Substitutions in a nanobody against a Crocinitomicaceae DUF493 family protein

The target was a DUF493 family protein from Crocinitomicaceae, or possibly one domain of it: MDDRFEKLRELLENLNYPSVYMYKFIVKQDPNKVAEIKKCFNESAEITTKPSKNGNYISVSVKEMMLNSEAIIERYKAVGQIDNVITL

The starting nanobody, numbered sequentially like the target rather than by an antibody scheme, was: QVKLEESGGGLVQAGGSLRLSCAASGRSFSKYAMGWFRQTPGKERELVAAISSRIGIPHYADSVKGRFTISRDNAKSTVYLQMNSLKPEDTAVYYCAAFSDETGTQYWGPGTQVTVSS

The predicted pose of the binder on its target:
């Protein structure tokens, strides 16, 4: 059931492609989680982490040049298979 | 910047249902990803369910998939957790959390107790 992805696709079709897209995730501070996220993206993707002020969580930002909306949806699906990742 | 308050906790028999609500006050609710976490004494908080900020993509812990449903109502600045087929191991304090997409800052509610008796 990918009803949620149909709404996302509509929003993404309004972008011009190719385009740099920024993903943001929140994870517990665990270098393995950052590595798992990184594996879902091309080696050229720019990854930035930022610790939270008040906890064991970190923000992971990923910038990647995306060719179309379907590629973006596949990235969200791939990261969505990782335990304990909050998508922003 | 955002204040969270949970409600809907209580005592329920195994197999029963509860619906948790989390009211948010403050600016820009639609810009926050929202989550429900739970904690038992002596353990760290664990993620139960989360829902993304703009498009409402849900995510669930394996232990609750098919039983719990997260949803949000941006007009009411409220996030919900519908908990069905409850088990004694679901007993915990449930916390609502908001995650800012601009700063990564976490905001937490005070928690609500859910107790599932056998």
């Amino acid at each position: 059931m990918d009803d949620r992805f149909e709404k996302l696709r509509e929003l993404l079709e309004n972008l011009n492609y190719p385009s740099v897209y920024m993903y943001k995730f929140i994870v517990k501070q665990d270098p393995n989680k950052v590595a798992e996220i990184k594996k879902c993206f091309n080696e050229s993707a720019e990854i930035t982490t930022k610790p939270s002020k008040n906890g064991n969580y970190i923000s992971v930002s990923v910038k990647e040049m995306m060719l179309n909306s379907e590629a973006i949806i596949e990235r969200y699906k791939a990261v969505g298979q990782i335990d304990n990742v909050i998508t922003l | 910047q955002v204040k969270l308050e949970e409600s809907g906790g209580g005592l329920v028999q195994a197999g029963g249902s509860l619906r948790l609500s989390c009211a948010a006050s403050g600016r820009s609710f639609s810009k926050y990803a929202m989550g429900w976490f739970r904690q038992t004494p002596g353990k760290e908080r664990e993620l139960v369910a989360a829902i993304s900020s703009r498009i409402g993509i849900p995510h669930y812990a394996d232990s609750v998939k098919g039983r719990f449903t997260i949803s949000r109502d941006n007009a009411k600045s409220t996030v919900y957790l519908q908990m069905n087929s409850l088990k004694p191991e679901d007993t915990a304090v449930y916390y609502c959390a908001a995650f800012s997409d601009e700063t990564g800052t976490q905001y937490w509610g005070p928690g609500t107790q859910v107790t599932v008796s056998s």

All structures and effects on binding described here were inferred from computer predictions, and none was measured.

The first variant carried I57L in CDR2, where the binder's Ile57 rested against the target's Phe5. The predicted binding outlook was positive, and the variant became the current lead. Leu57 kept that contact and also reached the target's Arg4 and Tyr76. Elsewhere, the binder's Gln106 gained a hydrogen bond to the backbone of the target's Asn54, while its Leu47 and Ala50 lost contact with the target's Ile86. Leucine branches farther from the backbone than isoleucine, which may have suited this largely hydrophobic, helical patch.

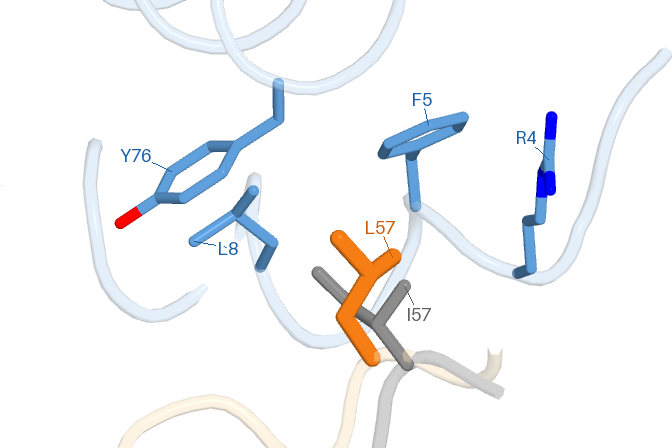
I57L is shown with the old side chain in gray, the new one in orange, and the target's Arg4, Phe5, Leu8 and Tyr76 in blue. The close-ups each come from a single predicted structure, whose polar contacts are dashed; the text follows the consensus of the predictions, so the two can differ.

L57V changed the same position, where leucine lay against the target's Arg4, Phe5 and Tyr76. With valine, the binder was predicted to grip the target far worse, and Leu57 stayed. The model could not place this variant with confidence, so its contacts could not be read. Valine is hydrophobic too, but was plausibly too short to span the patch.

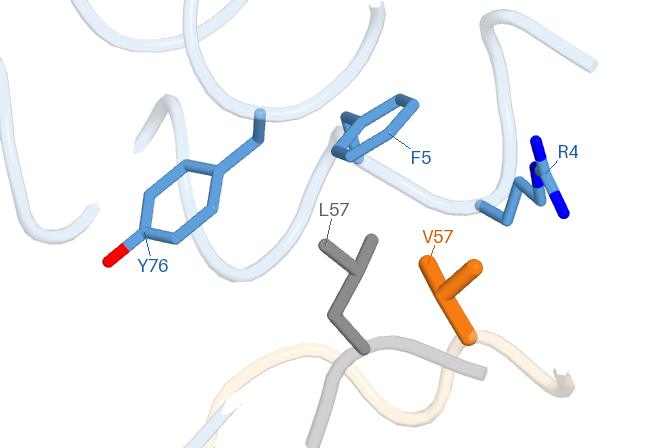
L57V is shown with the target's Arg4, Phe5 and Tyr76.

H59Y replaced a CDR2 histidine that hydrogen bonded to the backbone of the target's Gly80. Swapped into the current lead, it boosted predicted binding and was carried forward. Tyr59 bonded to the backbone of the target's Asn84 instead. Since one hydrogen bond replaced another, the gain may have come from better geometry, with the longer side chain presenting its hydroxyl to the target's C-terminal stretch.

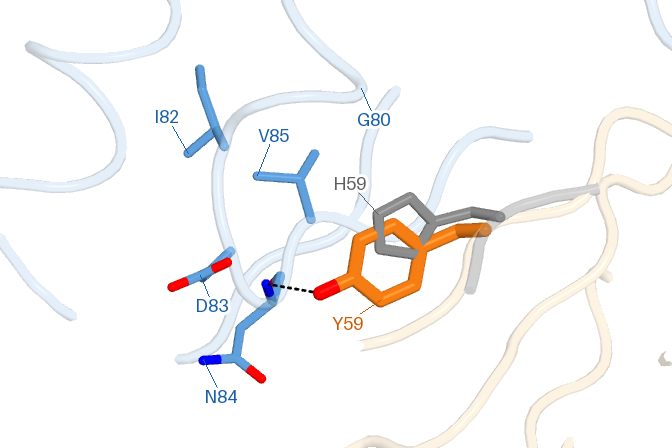
H59Y is shown with the target's Gly80, Ile82, Asp83, Asn84 and Val85.

In CDR3, Q106E altered a glutamine that sat against the target's Tyr57. The model marked this variant as a probably better binder, and it became the current lead. Glu106 retained the tyrosine contact and hydrogen bonded to the target's Asn54 and Asn56, while the binder's Thr105 also gained a bond to Asn54. A carboxylate is a good acceptor for asparagine amides, which probably helped it settle against this polar loop.

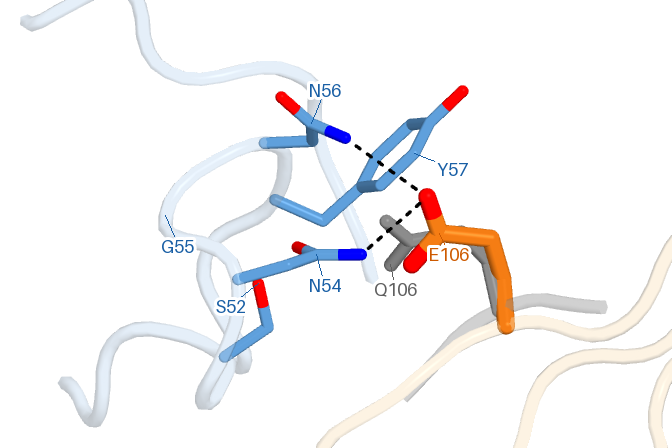
Q106E is shown with the target's Ser52, Asn54, Asn56 and Tyr57.

L57H returned to the CDR2 leucine that touched the target's Arg4, Phe5 and Tyr76. It was predicted to bind more loosely than the current lead and was dropped. His57 still met Arg4 and Phe5 but missed Tyr76, which hydrogen bonded to the binder's Arg54 instead. The binder's Ser52 also lost its packing on the target's Leu88. A flat, polar ring apparently filled the site less well than leucine.

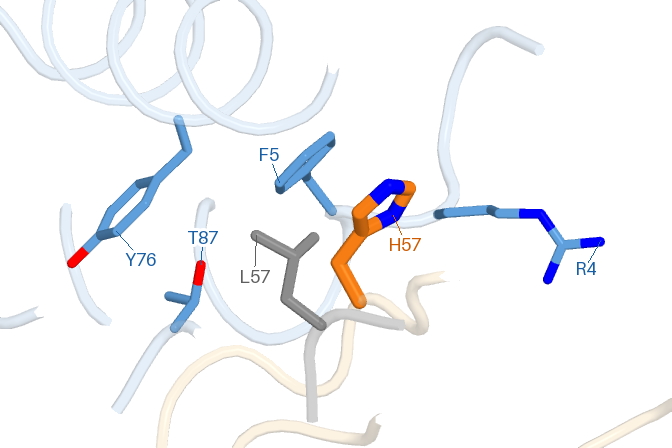
L57H is shown with the target's Arg4, Phe5, Tyr76 and Thr87.

T105E replaced the CDR3 threonine that hydrogen bonded to the target's Asn54. The computed outlook for binding was neutral, so the current lead stood. Glu105 gave up that bond to lie along the target's Lys53 and form a salt bridge, and the binder's Trp108 gained contact with the target's Tyr57. Ion pairs on a protein surface compete with water, so the exchange may have been roughly even.

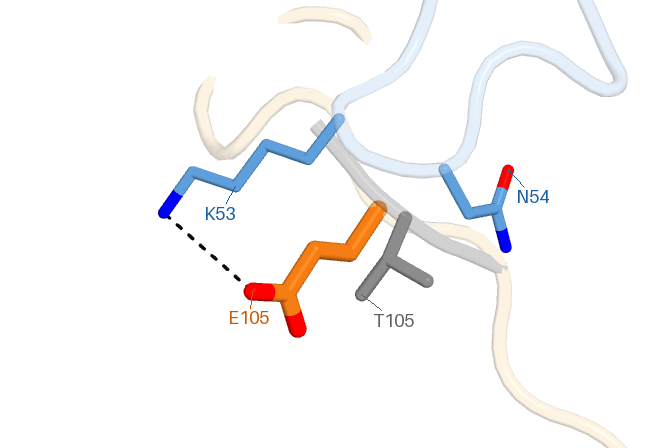
T105E is shown with the target's Lys53 and Asn54.

T105S trimmed a methyl group from the same threonine, the partner of the target's Asn54. With serine, the binder was expected to hold the target about as well, and threonine was retained. Ser105 only grazed the target's Lys53. Meanwhile, the binder's Ala50, Glu106 and Trp108 picked up contacts with the target's Ile86, Ser52 and Tyr57, respectively. Both substitutions at 105 suggested that its bond to Asn54 was replaceable.

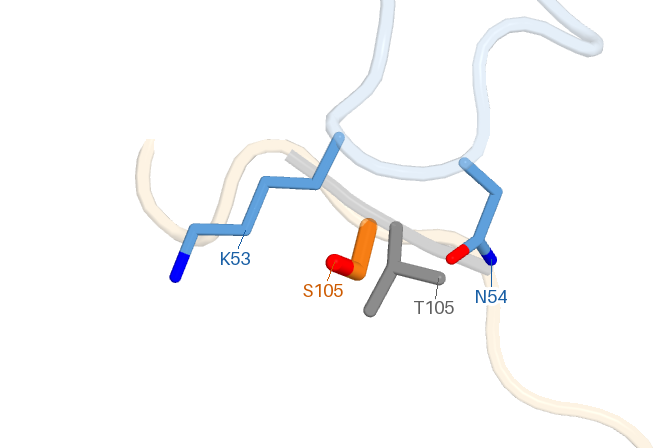
T105S is shown with the target's Lys53 and Asn54.

G104D added a side chain to a CDR3 glycine whose backbone hydrogen bonded to that of the target's Lys53. Placed in the current lead, it left predicted binding essentially unaltered and was not adopted. Asp104 kept that bond, added a backbone bond to the target's Asn54, and packed and formed a salt bridge with Lys53. The extra contacts did not explain the flat result, although pairing an acid with this lysine had brought no benefit at 105 either.

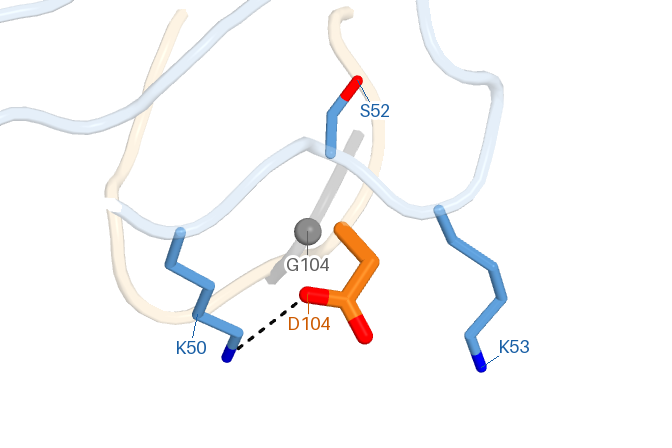
G104D is shown with the target's Lys50, Ser52 and Lys53.

The next variant combined I55P and P58E in CDR2 with G104N in CDR3. On the target, Ile55 had touched Leu8 and Tyr76, Pro58 had rested on Arg4, and Gly104 had made its backbone bond to Lys53. The combination was predicted to bind more tightly, and all three substitutions entered the current lead. Pro55 nestled against the target's Lys7, Leu8 and Leu11, whereas Glu58 hardly reached Arg4. Asn104 preserved the Lys53 bond, lay against the target's Lys50 and hydrogen bonded to the backbone of Pro51.

Elsewhere, the binder's Leu47 and Ala50 regained the target's Ile86, and the binder's Ser52 traded packing on Leu88 for a bond to the backbone of Thr87. The binder's Leu57 lost the target's Arg4, and Glu106 lost its bond to Asn56. Proline may have shaped CDR2 to fit the helix, and asparagine may have secured CDR3, but no substitution could be credited separately.

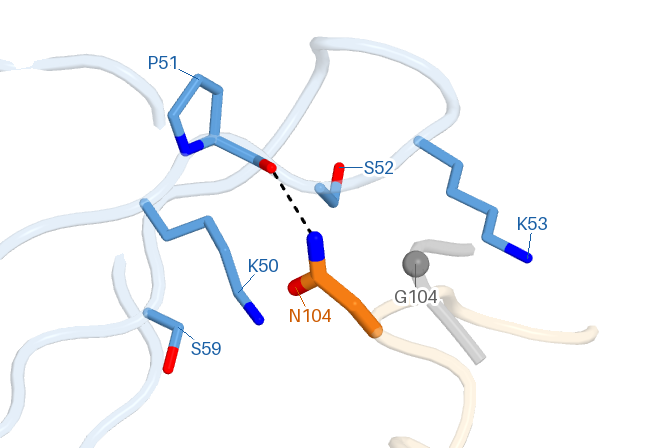
G104N is shown with the target's Lys50, Pro51, Ser52, Lys53 and Ser59.

S53I enlarged a CDR2 serine that only brushed the target's Leu88. The prediction indicated a probably neutral change, and it was not kept. Ile53 packed against Leu88, while the binder's Thr105 lost its bond to the target's Asn54. The added hydrophobic contact may have been worth little because the binder's Ala33 and Asp101 already flanked that leucine.

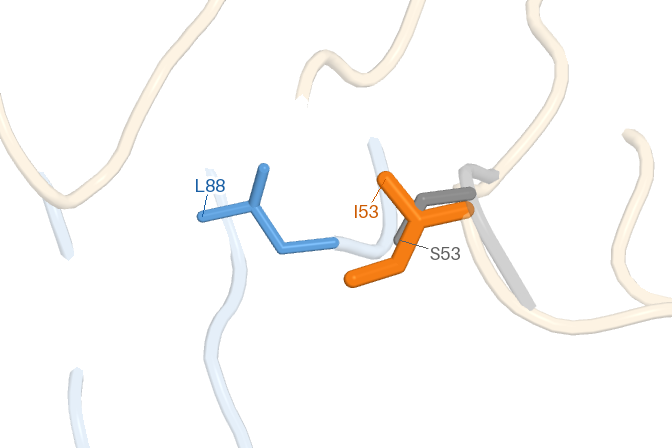
S53I is shown with the target's Leu88.

Another variant joined A33M in CDR1 with S52G and P55M in CDR2. Ala33 had touched the target's Leu88, Ser52 had hydrogen bonded to the backbones of Thr87 and Leu88, and Pro55 had met Lys7, Leu8 and Leu11. Predicted binding was far looser than for the current lead, and all three were discarded. Met33 reached the target's Ile86 as well as Leu88, but Gly52 lost the hydrogen bonds and Met55 missed Lys7. The binder's Phe99 came away from the target's Tyr57 and Ile86, and its Leu57 from Leu8, despite new contacts by its Phe37 and Tyr59. Loss of the serine hydroxyl, loss of proline's rigidity and crowding by methionine were all possible causes.

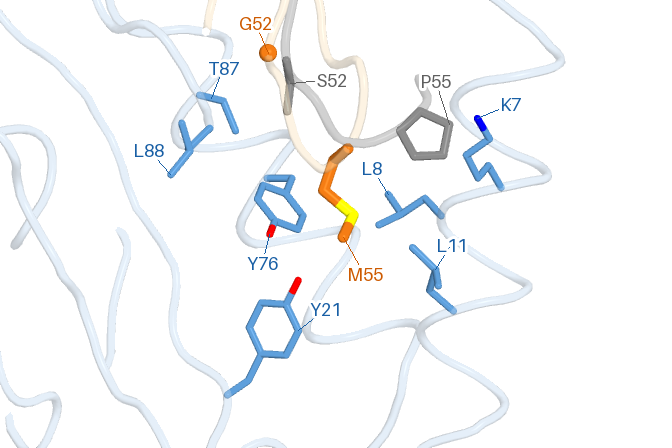
P55M and S52G are shown with the target's Lys7, Leu8, Leu11, Thr87 and Leu88.

P55Y changed only the binder's proline that lay against the target's Lys7, Leu8 and Leu11. The modelled binding outlook was strongly negative, and proline stayed. Tyr55 still touched both leucines but not Lys7. The binder's Ser52 lost its bonds to the backbones of the target's Thr87 and Leu88, and Tyr59 no longer packed on Asn84. This suggested that a bulky residue at 55 displaced CDR2 from the target's C-terminus, as methionine might also have done.

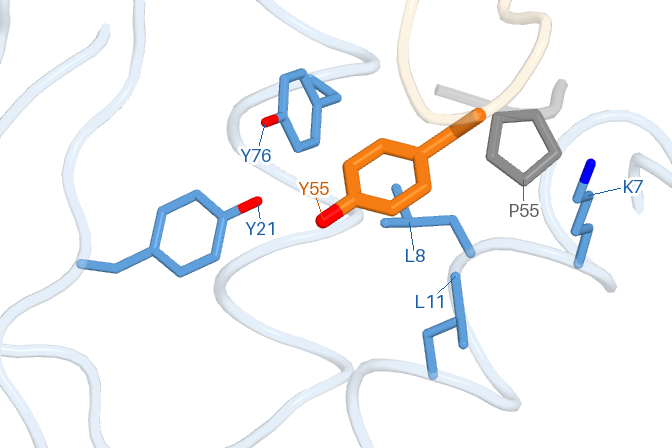
P55Y is shown with the target's Lys7, Leu8, Leu11, Tyr21 and Tyr76.

R54K exchanged a CDR2 arginine that hydrogen bonded to the target's Tyr21. With lysine, the predicted grip on the target was about the same, and arginine remained. Lys54 bonded to the backbone of the target's Leu88 instead, so one long, positive side chain seemed able to stand in for the other by finding a different partner.

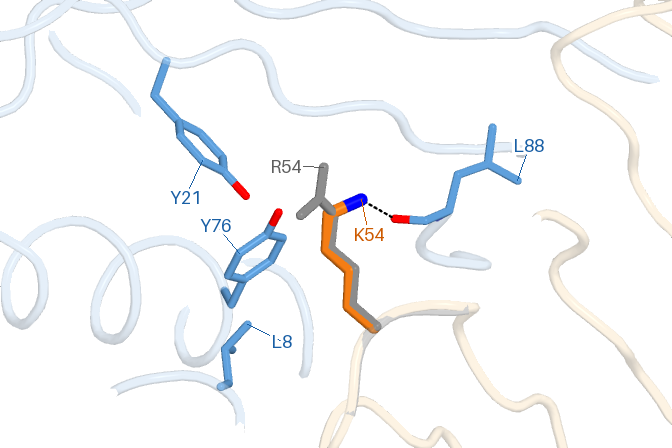
R54K is shown with the target's Leu8, Tyr21, Tyr76 and Leu88.

G56D replaced a CDR2 glycine in only faint contact with the target's Arg4 and Phe5. Introduced into the current lead, it made no clear difference to computed binding and was left out. Asp56 packed against the target's Arg4, Phe5, Lys7 and Leu8, and hydrogen bonded to the backbones of Glu6, Lys7 and Leu8. Aspartate often caps the start of a helix this way, but the cost of shedding water or giving up glycine's flexibility may have offset the gain.

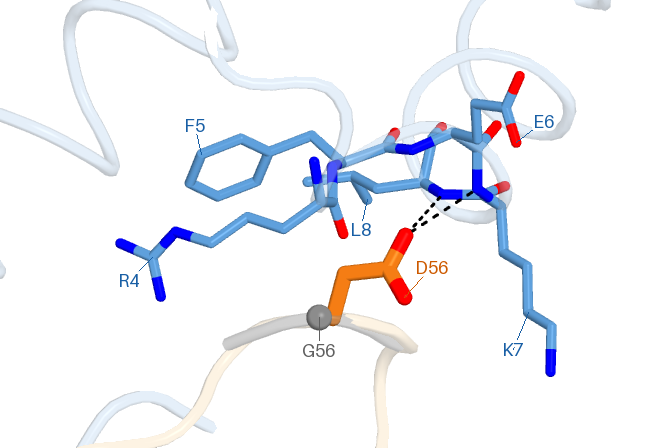
G56D is shown with the target's Arg4, Phe5, Glu6, Lys7 and Leu8.

R54L removed both the charge of the binder's Arg54 and its means of bonding to the target's Tyr21. The prediction marked it as probably neutral, and the current lead was unchanged. Leu54 packed against the target's Leu8 and Tyr76. Along with R54K, this implied that the position could use either polar or hydrophobic neighbours.

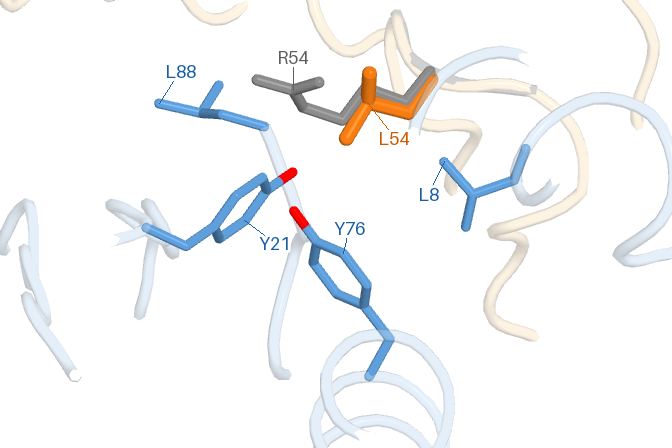
R54L is shown with the target's Leu8, Tyr21, Tyr76 and Leu88.

S52E, S53N and L57Q were made together in CDR2. The binder's Ser52 had bonded to the backbones of the target's Thr87 and Leu88, Ser53 had skimmed Leu88, and Leu57 had packed among Phe5, Leu8, Tyr76 and Thr87. The variant was predicted to bind far more loosely and was set aside. No reliable binding arrangement emerged. Glutamate may have been too large and too negative beside the target's C-terminus, and glutamine too polar for the leucine's site, but the substitutions were not tested individually.

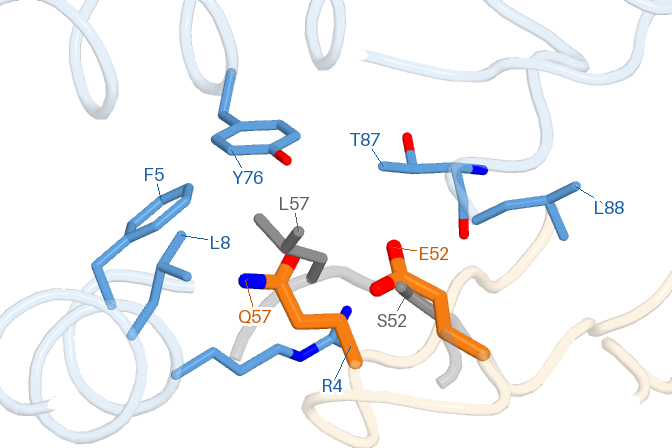
L57Q and S52E are shown with the target's Phe5, Leu8, Tyr76, Thr87 and Leu88.

The best design overall carried I55P, I57L, P58E, H59Y, G104N and Q106E. It had a confidently modelled interface and was predicted to bind far better than the starting nanobody: QVKLEESGGGLVQAGGSLRLSCAASGRSFSKYAMGWFRQTPGKERELVAAISSRPGLEYYADSVKGRFTISRDNAKSTVYLQMNSLKPEDTAVYYCAAFSDETNTEYWGPGTQVTVSS

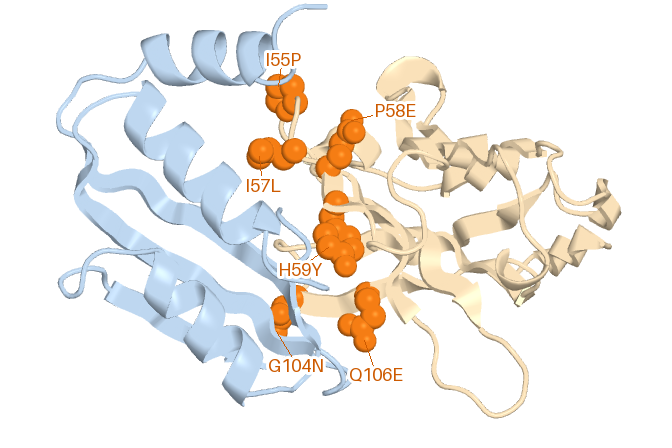
The final complex is shown with the target in pale blue, the binder in pale orange and the side chains that differ from the start as orange spheres.

Against the target's helices, the predictions favored leucine at binder position 57, beside Phe5, Leu8 and Tyr76, and a compact proline at 55, beside Lys7, Leu8 and Leu11. Along the target's C-terminal stretch, they favored tyrosine at 59 and designs that kept the binder's Ser52, both bonding to the target's backbone. At the target's loop from Lys50 to Tyr57, they favored glutamate at 106 and were consistent with asparagine at 104, although Asn104, Pro55 and Glu58 were only introduced as a group.

The binder's Ala33, Leu47, Ala50, Phe99 and Trp108 supplied hydrophobic packing across the target's Ile26, Tyr57, Ile86 and Leu88, while Glu44 and Asp101 paired with Lys28 and Lys24. None of these was varied alone, nor was the binder's Asp62, which remained near the like-charged Asp83 of the target. Binder positions 53, 54, 56 and 105 tolerated the substitutions made singly, and extra salt bridges to the target's Lys53 brought no predicted gain. The predictions argued against shorter or polar residues at 57, bulky residues at 55 and, less certainly, replacing the serine at 52.